Residue replacements in a minibinder against an Immunity protein 63 domain-containing protein

The target is an Immunity protein 63 domain-containing protein from Micrococcales.

Target sequence: MAESARLAEVARRVDECVAMLHAQSGLRPWHVTDTECLDAGFPYYREEHGRLFYRVQEKGRTLREDVVDDVEELVHLVMVDLVSEVAGAYELAHRRKGEDTRRQWFHLTEAWLTAMDPRWGALERERQALILRAYPFSS

Starting binder sequence: LEEIIDKLVEIIVNLHKIIIAFSDYMKRTGDESEKSKKTLLFLQKLYKDLVEIDRILEFINMKLNQ

Backbone model:
């Protein structure tokens, strides 16, 4: 499928953010979200009929589909998931005995998203607050 | 339960290293065969599933320690 100007800009912005993430974490996602549907629970994005979509598909089933308003929002959705994945991998490799594993995971996710866009960091803080209200850190 | 989680984390970390090494090897050699691509995808899916299991076990461990 030929890539549109908007999809090319998404790819460019995602590559910039991944480079920032790698510089800060020493880690890189081994699969940077693109337009390829792997049908294995990994997200991909598309432009169809002038609209942008963020999808997750597994074994022929659509598990998630967001209609996305513009390039900025699509880059945001892509980077939230990639940053969370890399922060999780970082925590697994640097696990602190006796500490709730979500402490490092949540902190790094918010910090790295904030570095990319303060609005993304603020949204992540709100998401985490809802989770922590229900399931506070255990230690 | 802590001992089980520790072994799972070791497996996940080692699998991560294997995925990186296999991906790098495919890139260096120009291997675009379907067999290698399917193998890489299988490993990545396995990693994803194991991470999910770690998250579930961490939640259970958290509940047991309340």
């Amino acid at each position: 499928m030929a890539e549109s100007a908007r999809l090319a800009e998404v790819a460019r912005r995602v590559d910039e953010c991944v480079a920032m993430l790698h510089a800060q974490s020493g880690l890189r996602p081994w699969h940077v979200t693109d337009t390829e549907c792997l049908d294995a629970g990994f997200p991909y994005y598309r432009e169809e009929h002038g609209r942008l979509f963020y999808r997750v598909q597994e074994k022929g089933r659509t598990l998630r589909e967001d209609v996305v308003d513009d390039v900025e929002e699509l880059v945001h959705l892509v980077m939230v998931d990639l940053v969370s994945e890399v922060a999780g991998a970082y925590e697994l490799a640097h696990r602190r005995k006796g500490e709730d594993t979500r402490r490092q995971w949540f902190h790094l996710t918010e910090a790295w998203l904030t570095a990319m866009d303060p609005r993304w960091g603020a949204l992540e803080r709100e998401r985490q607050a809802l989770i922590l209200r229900a399931y506070p850190f255990s230690s | 339960l802590e001992e089980i989680i520790d072994k799972l984390v070791e497996i996940i970390v080692n699998l991560h290293k294997i995925i990186i090494a296999f991906s790098d090897y495919m890139k260096r050699t120009g291997d675009e065969s379907e067999k290698s691509k399917k193998t890489l995808l299988f490993l990545q899916k396995l990693y994803k599933d194991l991470v999910e299991i770690d998250r579930i076990l961490e939640f259970i461990n958290m509940k047991l320690n309340q």

Every structure and binding outcome here is computed, not measured.

Problem: Is the binder variant Tyr47Phe/Phe59Leu predicted to bind less well than the starting design, which is the initial baseline?

Solution: Yes, much weaker binding is predicted. In the binder's second helix, Phe47 still rests against target Trp30 but lacks the tyrosine hydroxyl. Leu59 only grazes target Tyr135, which Phe59 lies against, and binder Met62 loses that tyrosine too. Either replacement could be responsible, and neither is kept.

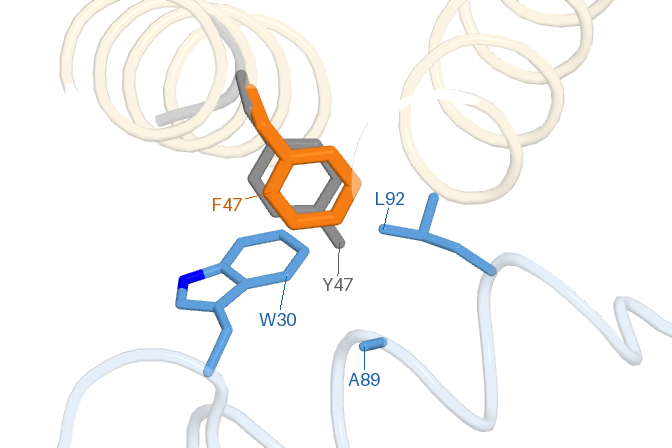
Tyr47Phe is shown near target Trp30 and Leu92, with the old side chain gray, the new one orange and target residues blue. Throughout, dashed lines are the polar contacts of just the one model drawn; only those that persist from model to model count as bonds in the text.

Problem: How would you describe the impact of Ile19Leu/Arg55Met on binding?

Solution: It is predicted to be negligible. Position 19, in the binder's first helix, still meets target Trp30, and position 55, in its second, still meets target Trp105. Methionine may stand in for the nonpolar stem of arginine. Binder His16 and Tyr47 leave target Trp30 as binder Ile20 reaches it. The baseline stays.

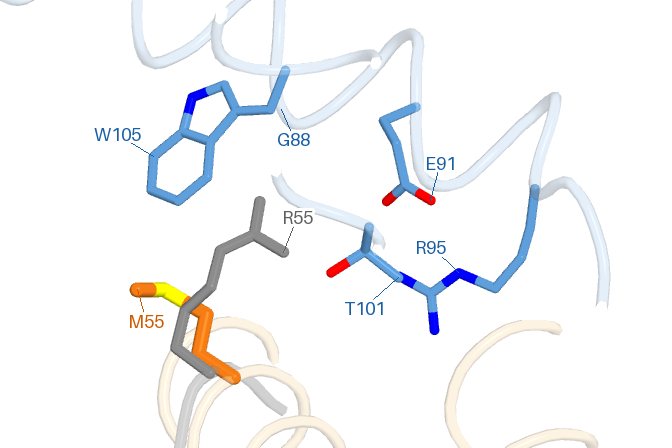
Arg55Met is shown with target Arg95, Thr101 and Trp105.

Problem: Should Ile12Pro/Phe59Tyr be considered a gain-of-binding variant?

Solution: No, it is predicted to lose binding. Binder Pro12 gives up the isoleucine's contact with target Leu92, and binder Tyr59 hardly reaches target Tyr135. Proline may also disturb the first helix because it lacks a backbone amide hydrogen. The effects cannot be separated, and both replacements are dropped.

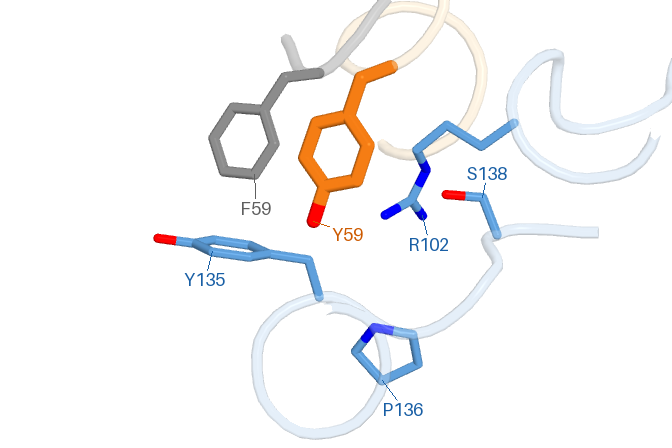
Phe59Tyr is shown with target Arg102, Tyr135 and Pro136.

Problem: Is the Lys35Glu design expected to bind less well than the baseline?

Solution: No, comparable binding is expected. Neither residue at this second-helix position makes lasting contact with the target, which probably explains why reversing the charge matters little. The binder retains Lys35.

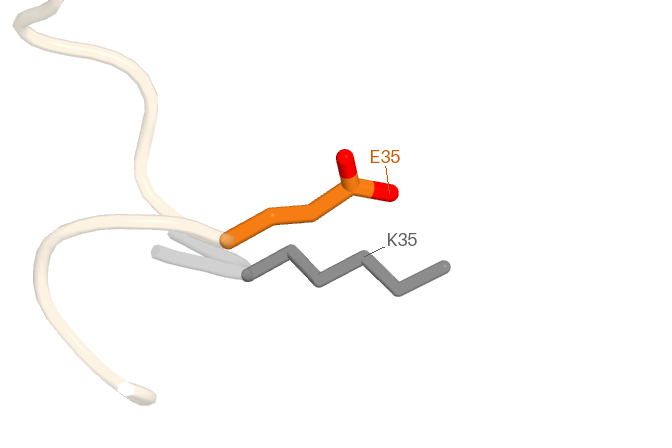
Lys35Glu is shown with no target residue near enough to draw.

Problem: How would you describe the impact of Lys48Arg/Glu58Pro on binding?

Solution: The expected impact is negligible. In the second helix, Lys48 lies against target Gly41 and Phe42. Arg48 keeps the latter, hydrogen bonds to the backbone of target Ala40 and forms a salt bridge with target Glu58. Replacing the binder's own Glu58 removes a salt bridge to target Arg95 and contact with target Thr101. Gains and losses may cancel, and the baseline stays.

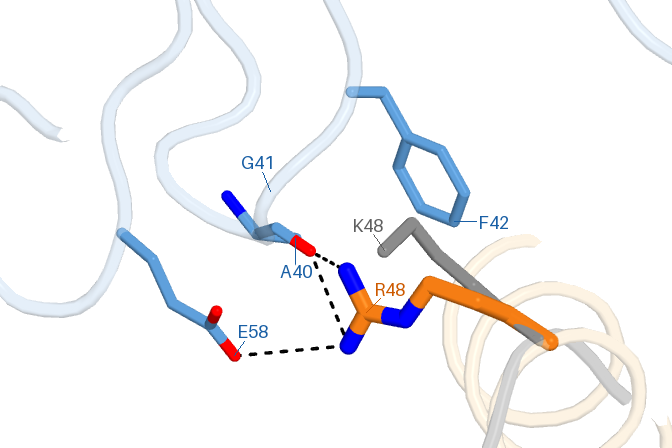
Lys48Arg is shown with target Ala40, Gly41, Phe42 and Glu58.

Problem: Should Ile5Val/Ile12Ala be considered a gain-of-binding variant?

Solution: No, the predicted effect is neutral. Either residue at binder position 5 only brushes target Arg95. Binder Ala12 loses most of the contact with target Leu92, but binder Val13 now meets target Ala93, perhaps compensating. Neither replacement is kept.

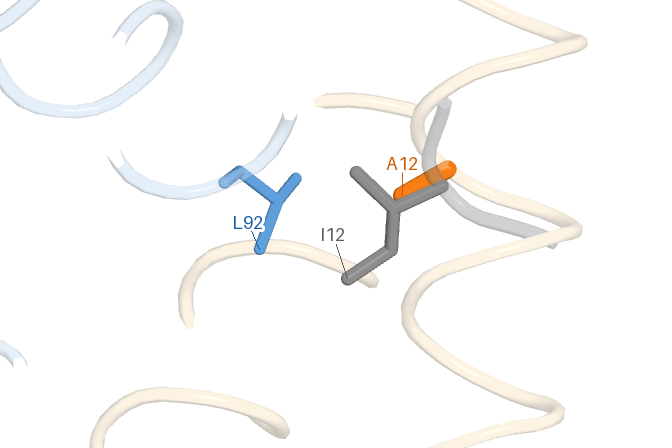
Ile12Ala is shown with target Leu92.

Problem: Would the Arg55Phe design be expected to bind less well than the baseline?

Solution: No, similar binding is expected. The new ring only skims target Trp105, where arginine makes fuller contact, and binder Phe59 and Met62 leave target Tyr135. A new salt bridge between binder Asp24 and target Arg28 may offset this. The baseline is unchanged.

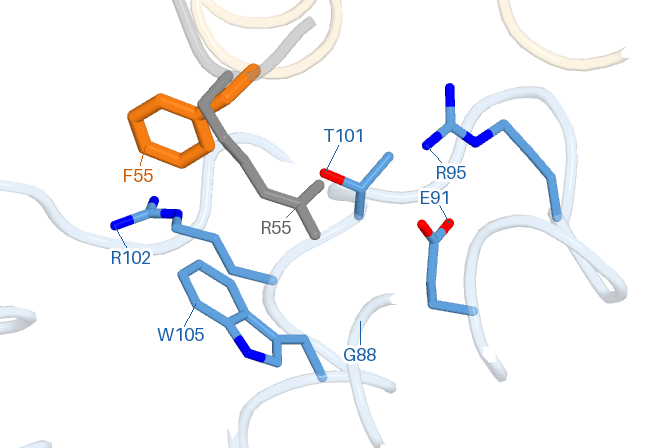
Arg55Phe is shown with target Arg95, Arg102 and Trp105.

Problem: How would you describe the impact of Val9Arg/Tyr47Lys on binding?

Solution: It is predicted to be negative. Binder Val9 touches target Leu92, whereas Arg9 lies against target Arg95, bringing like charges together. Binder Lys47 loses the tyrosine's contact with target Trp30, and binder His16 and Ile19 also leave that ring. Both repulsion and lost aromatic contact are plausible causes. The pair is discarded.

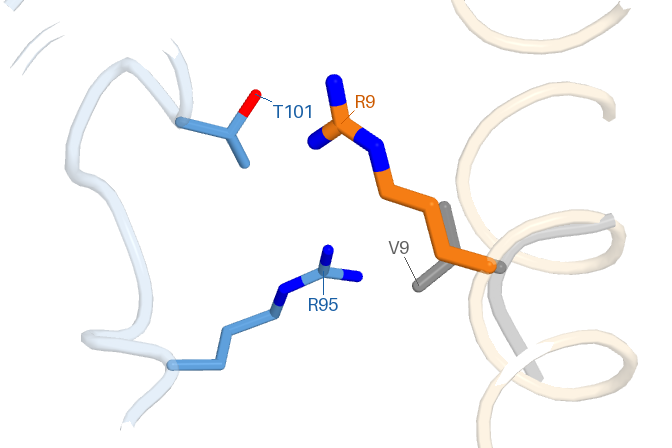
Val9Arg is shown near target Arg95 and Thr101, with the old binder overlaid on the new pose.

Problem: Should Val9Ala/Ile20Glu be considered a gain-of-binding variant?

Solution: Yes, it is predicted to gain binding. In the first helix, Ala9 trades valine's contact with target Leu92 for glancing contact with target Leu92 and Arg95. Binder Glu20 just reaches target Trp30, whereas Ile20 has no consistent partner. These contacts do not explain the gain. Both replacements enter the baseline.

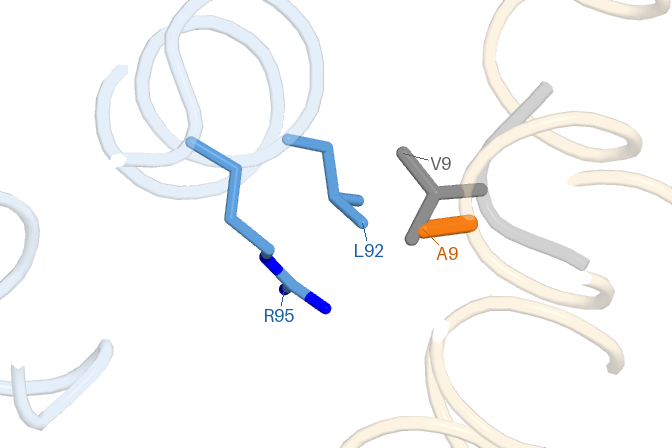
Val9Ala is shown with target Leu92 and Arg95.

Problem: Is the Lys48Arg/Glu58Ala design predicted to bind less well than the new baseline?

Solution: Yes, weaker binding is predicted. Binder Arg48 hydrogen bonds to the backbone of target Ala40 and Gly41 but leaves target Phe42. Binder Ala58 loses the salt bridge to target Arg95 and a hydrogen bond to target Thr101. Unlike in Lys48Arg/Glu58Pro, the arginine gains no salt bridge, so the loss may go uncompensated. Neither replacement is kept.

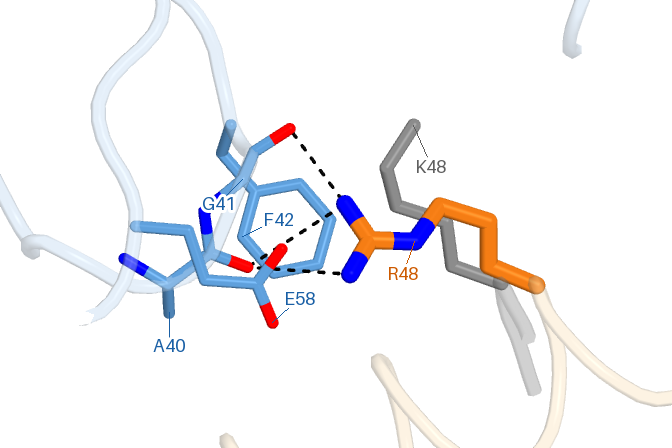
Lys48Arg is shown beside target Ala40, Gly41, Phe42 and Glu58.

Problem: How would you describe the impact of Ser23Glu/Val51Tyr on binding?

Solution: The predicted impact is positive. Binder Ser23 has no lasting partner, but Glu23 forms a salt bridge with target Arg28. In the second helix, Val51 meets only target Leu92, whereas Tyr51 spans target Trp30, Glu85, Gly88 and Leu92 and hydrogen bonds to the Glu85 backbone. Glycine's lack of a side chain probably leaves room for the ring. Binder His16 also shifts from target Trp30 to target Leu27 and Arg28. The replacements share the credit and join the baseline.

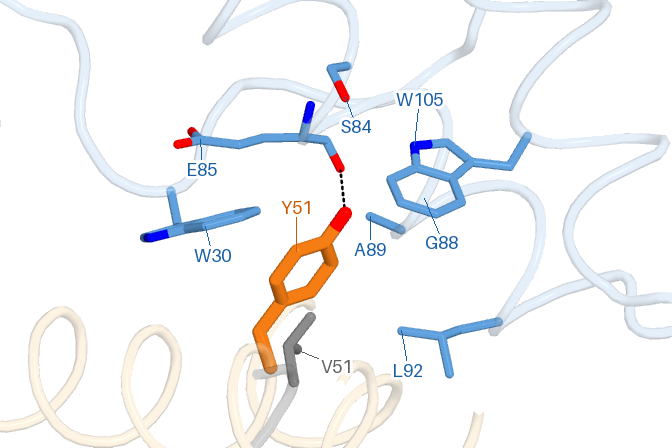
Val51Tyr is shown with target Trp30, Glu85, Gly88 and Leu92.

Problem: Should Asp24Arg/Gln44Asn be considered a gain-of-binding variant?

Solution: No, modelled binding is about the same. Binder Arg24 loses the aspartate's salt bridge to target Arg28. Binder Gln44 touches target Trp30, His31 and Phe42 and hydrogen bonds to the Trp30 backbone, while the shorter Asn44 merely rests against the tryptophan. Binder Leu40 and Leu41 now reach target Trp30, possibly making up the difference. The baseline stays.

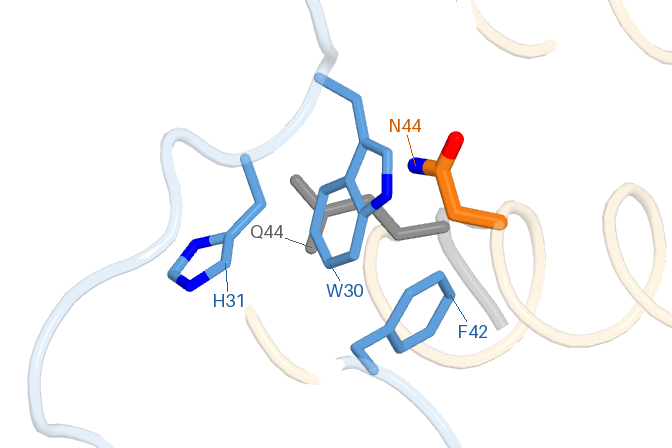
Gln44Asn is shown with target Trp30, His31 and Phe42.

Problem: Would the Lys45Arg/Glu58Phe design be expected to bind less well than the baseline?

Solution: Yes, weaker binding is expected. Binder Arg45 still touches target Ala40 but loses the lysine's hydrogen bond to that backbone, its contact with target Phe42 and its salt bridge to target Glu58. Binder Phe58 lies against target Asp100 and Thr101 but cannot form a salt bridge with target Arg95. Lost charge pairing at either site may be the cause, and both replacements are dropped.

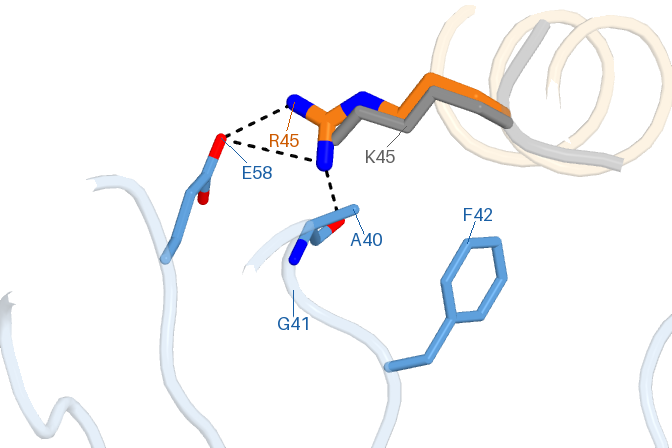
Lys45Arg is shown with target Ala40, Phe42 and Glu58.

Problem: How would you describe the impact of Tyr51Ile on binding?

Solution: It is predicted to be strongly negative. Binder Ile51 scarcely reaches target Leu92 and loses target Trp30, Glu85 and Gly88, along with the backbone hydrogen bond. Binder His16 returns to target Trp30. This lone replacement isolates the value of Tyr51 and suggests that a short, branched side chain cannot span the site. The tyrosine stays.

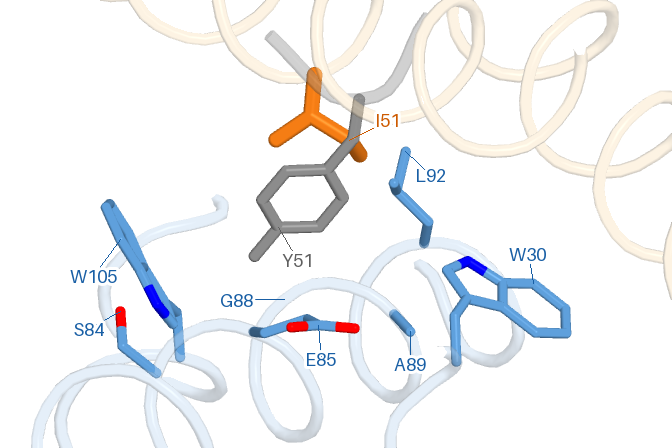
Tyr51Ile is shown with target Trp30, Glu85, Gly88 and Leu92.

Problem: Should Ile5Val/Glu20Lys be considered a gain-of-binding variant?

Solution: No, it is expected to lose binding. In the current baseline, binder Glu20 lies against target Arg28 and makes backbone hydrogen bonds with it. Lys20 loses these contacts and carries the same charge as the arginine. Binder position 5 still only brushes target Arg95, so Glu20Lys is the likelier cause, though it is not tested alone. Neither is kept.

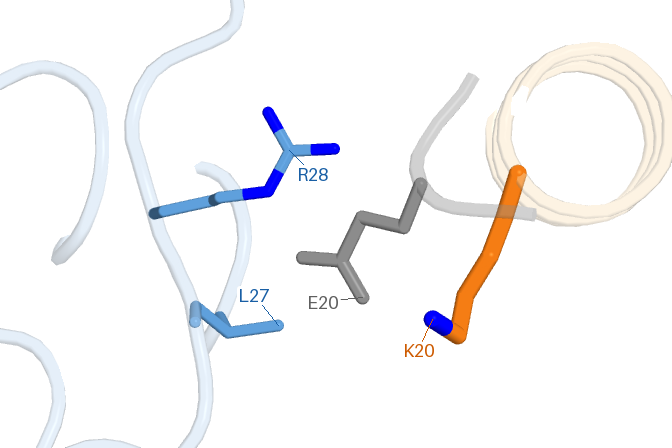
Glu20Lys is shown with target Leu27 and Arg28.

Problem: Is the Met62Trp design predicted to bind less well than the baseline?

Solution: No, better binding is predicted. Near the end of the binder's second helix, Trp62 keeps methionine's contact with target Tyr135 and adds a hydrogen bond to the backbone of target Pro136. Its broad ring and NH donor probably suit this loop. The replacement is carried forward.

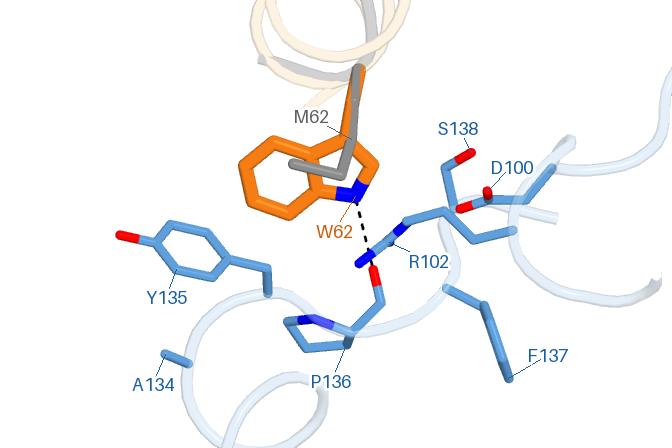
Met62Trp is shown with target Arg102, Tyr135 and Pro136.

The best design overall is Val9Ala/Ile20Glu/Ser23Glu/Val51Tyr/Met62Trp. Its interface is modelled with confidence, and it is predicted to bind far better than the starting design.

Final binder sequence: LEEIIDKLAEIIVNLHKIIEAFEDYMKRTGDESEKSKKTLLFLQKLYKDLYEIDRILEFINWKLNQ

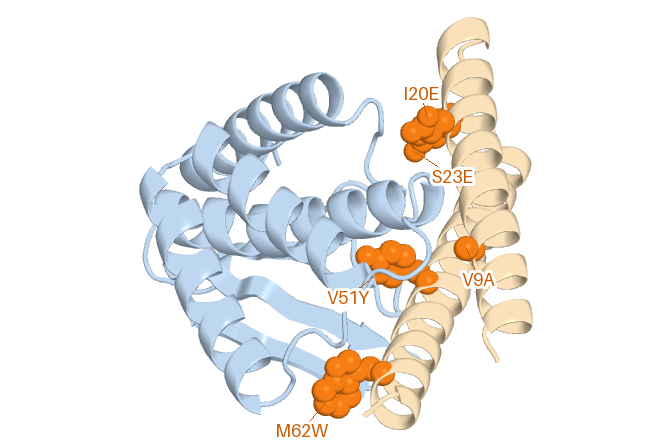
The whole final complex is shown with the target pale blue, the binder pale orange and side chains that differ from the start as orange spheres.

The predictions favor large aromatic side chains on the binder's second helix. The clearest cases are Tyr51, reaching from target Trp30 to the helix bearing target Glu85, Gly88 and Leu92, and Trp62, beside target Tyr135 and Pro136. Each combines broad contact with a hydrogen bond to the target's backbone. Binder Tyr47 and Phe59 also seem worth keeping, although that evidence comes from paired replacements.

Paired replacements likewise suggest matching charges: binder glutamates at 20 and 23 near target Arg28, binder Glu58 opposite target Arg95, and binder Lys45 opposite target Glu58. Binder positions 19, 24, 35, 44 and 55 appear to tolerate the replacements tried. The predictions disfavor a short, branched residue at binder position 51 and, less certainly, proline at 12 or a positive charge at 9, 20 or 47.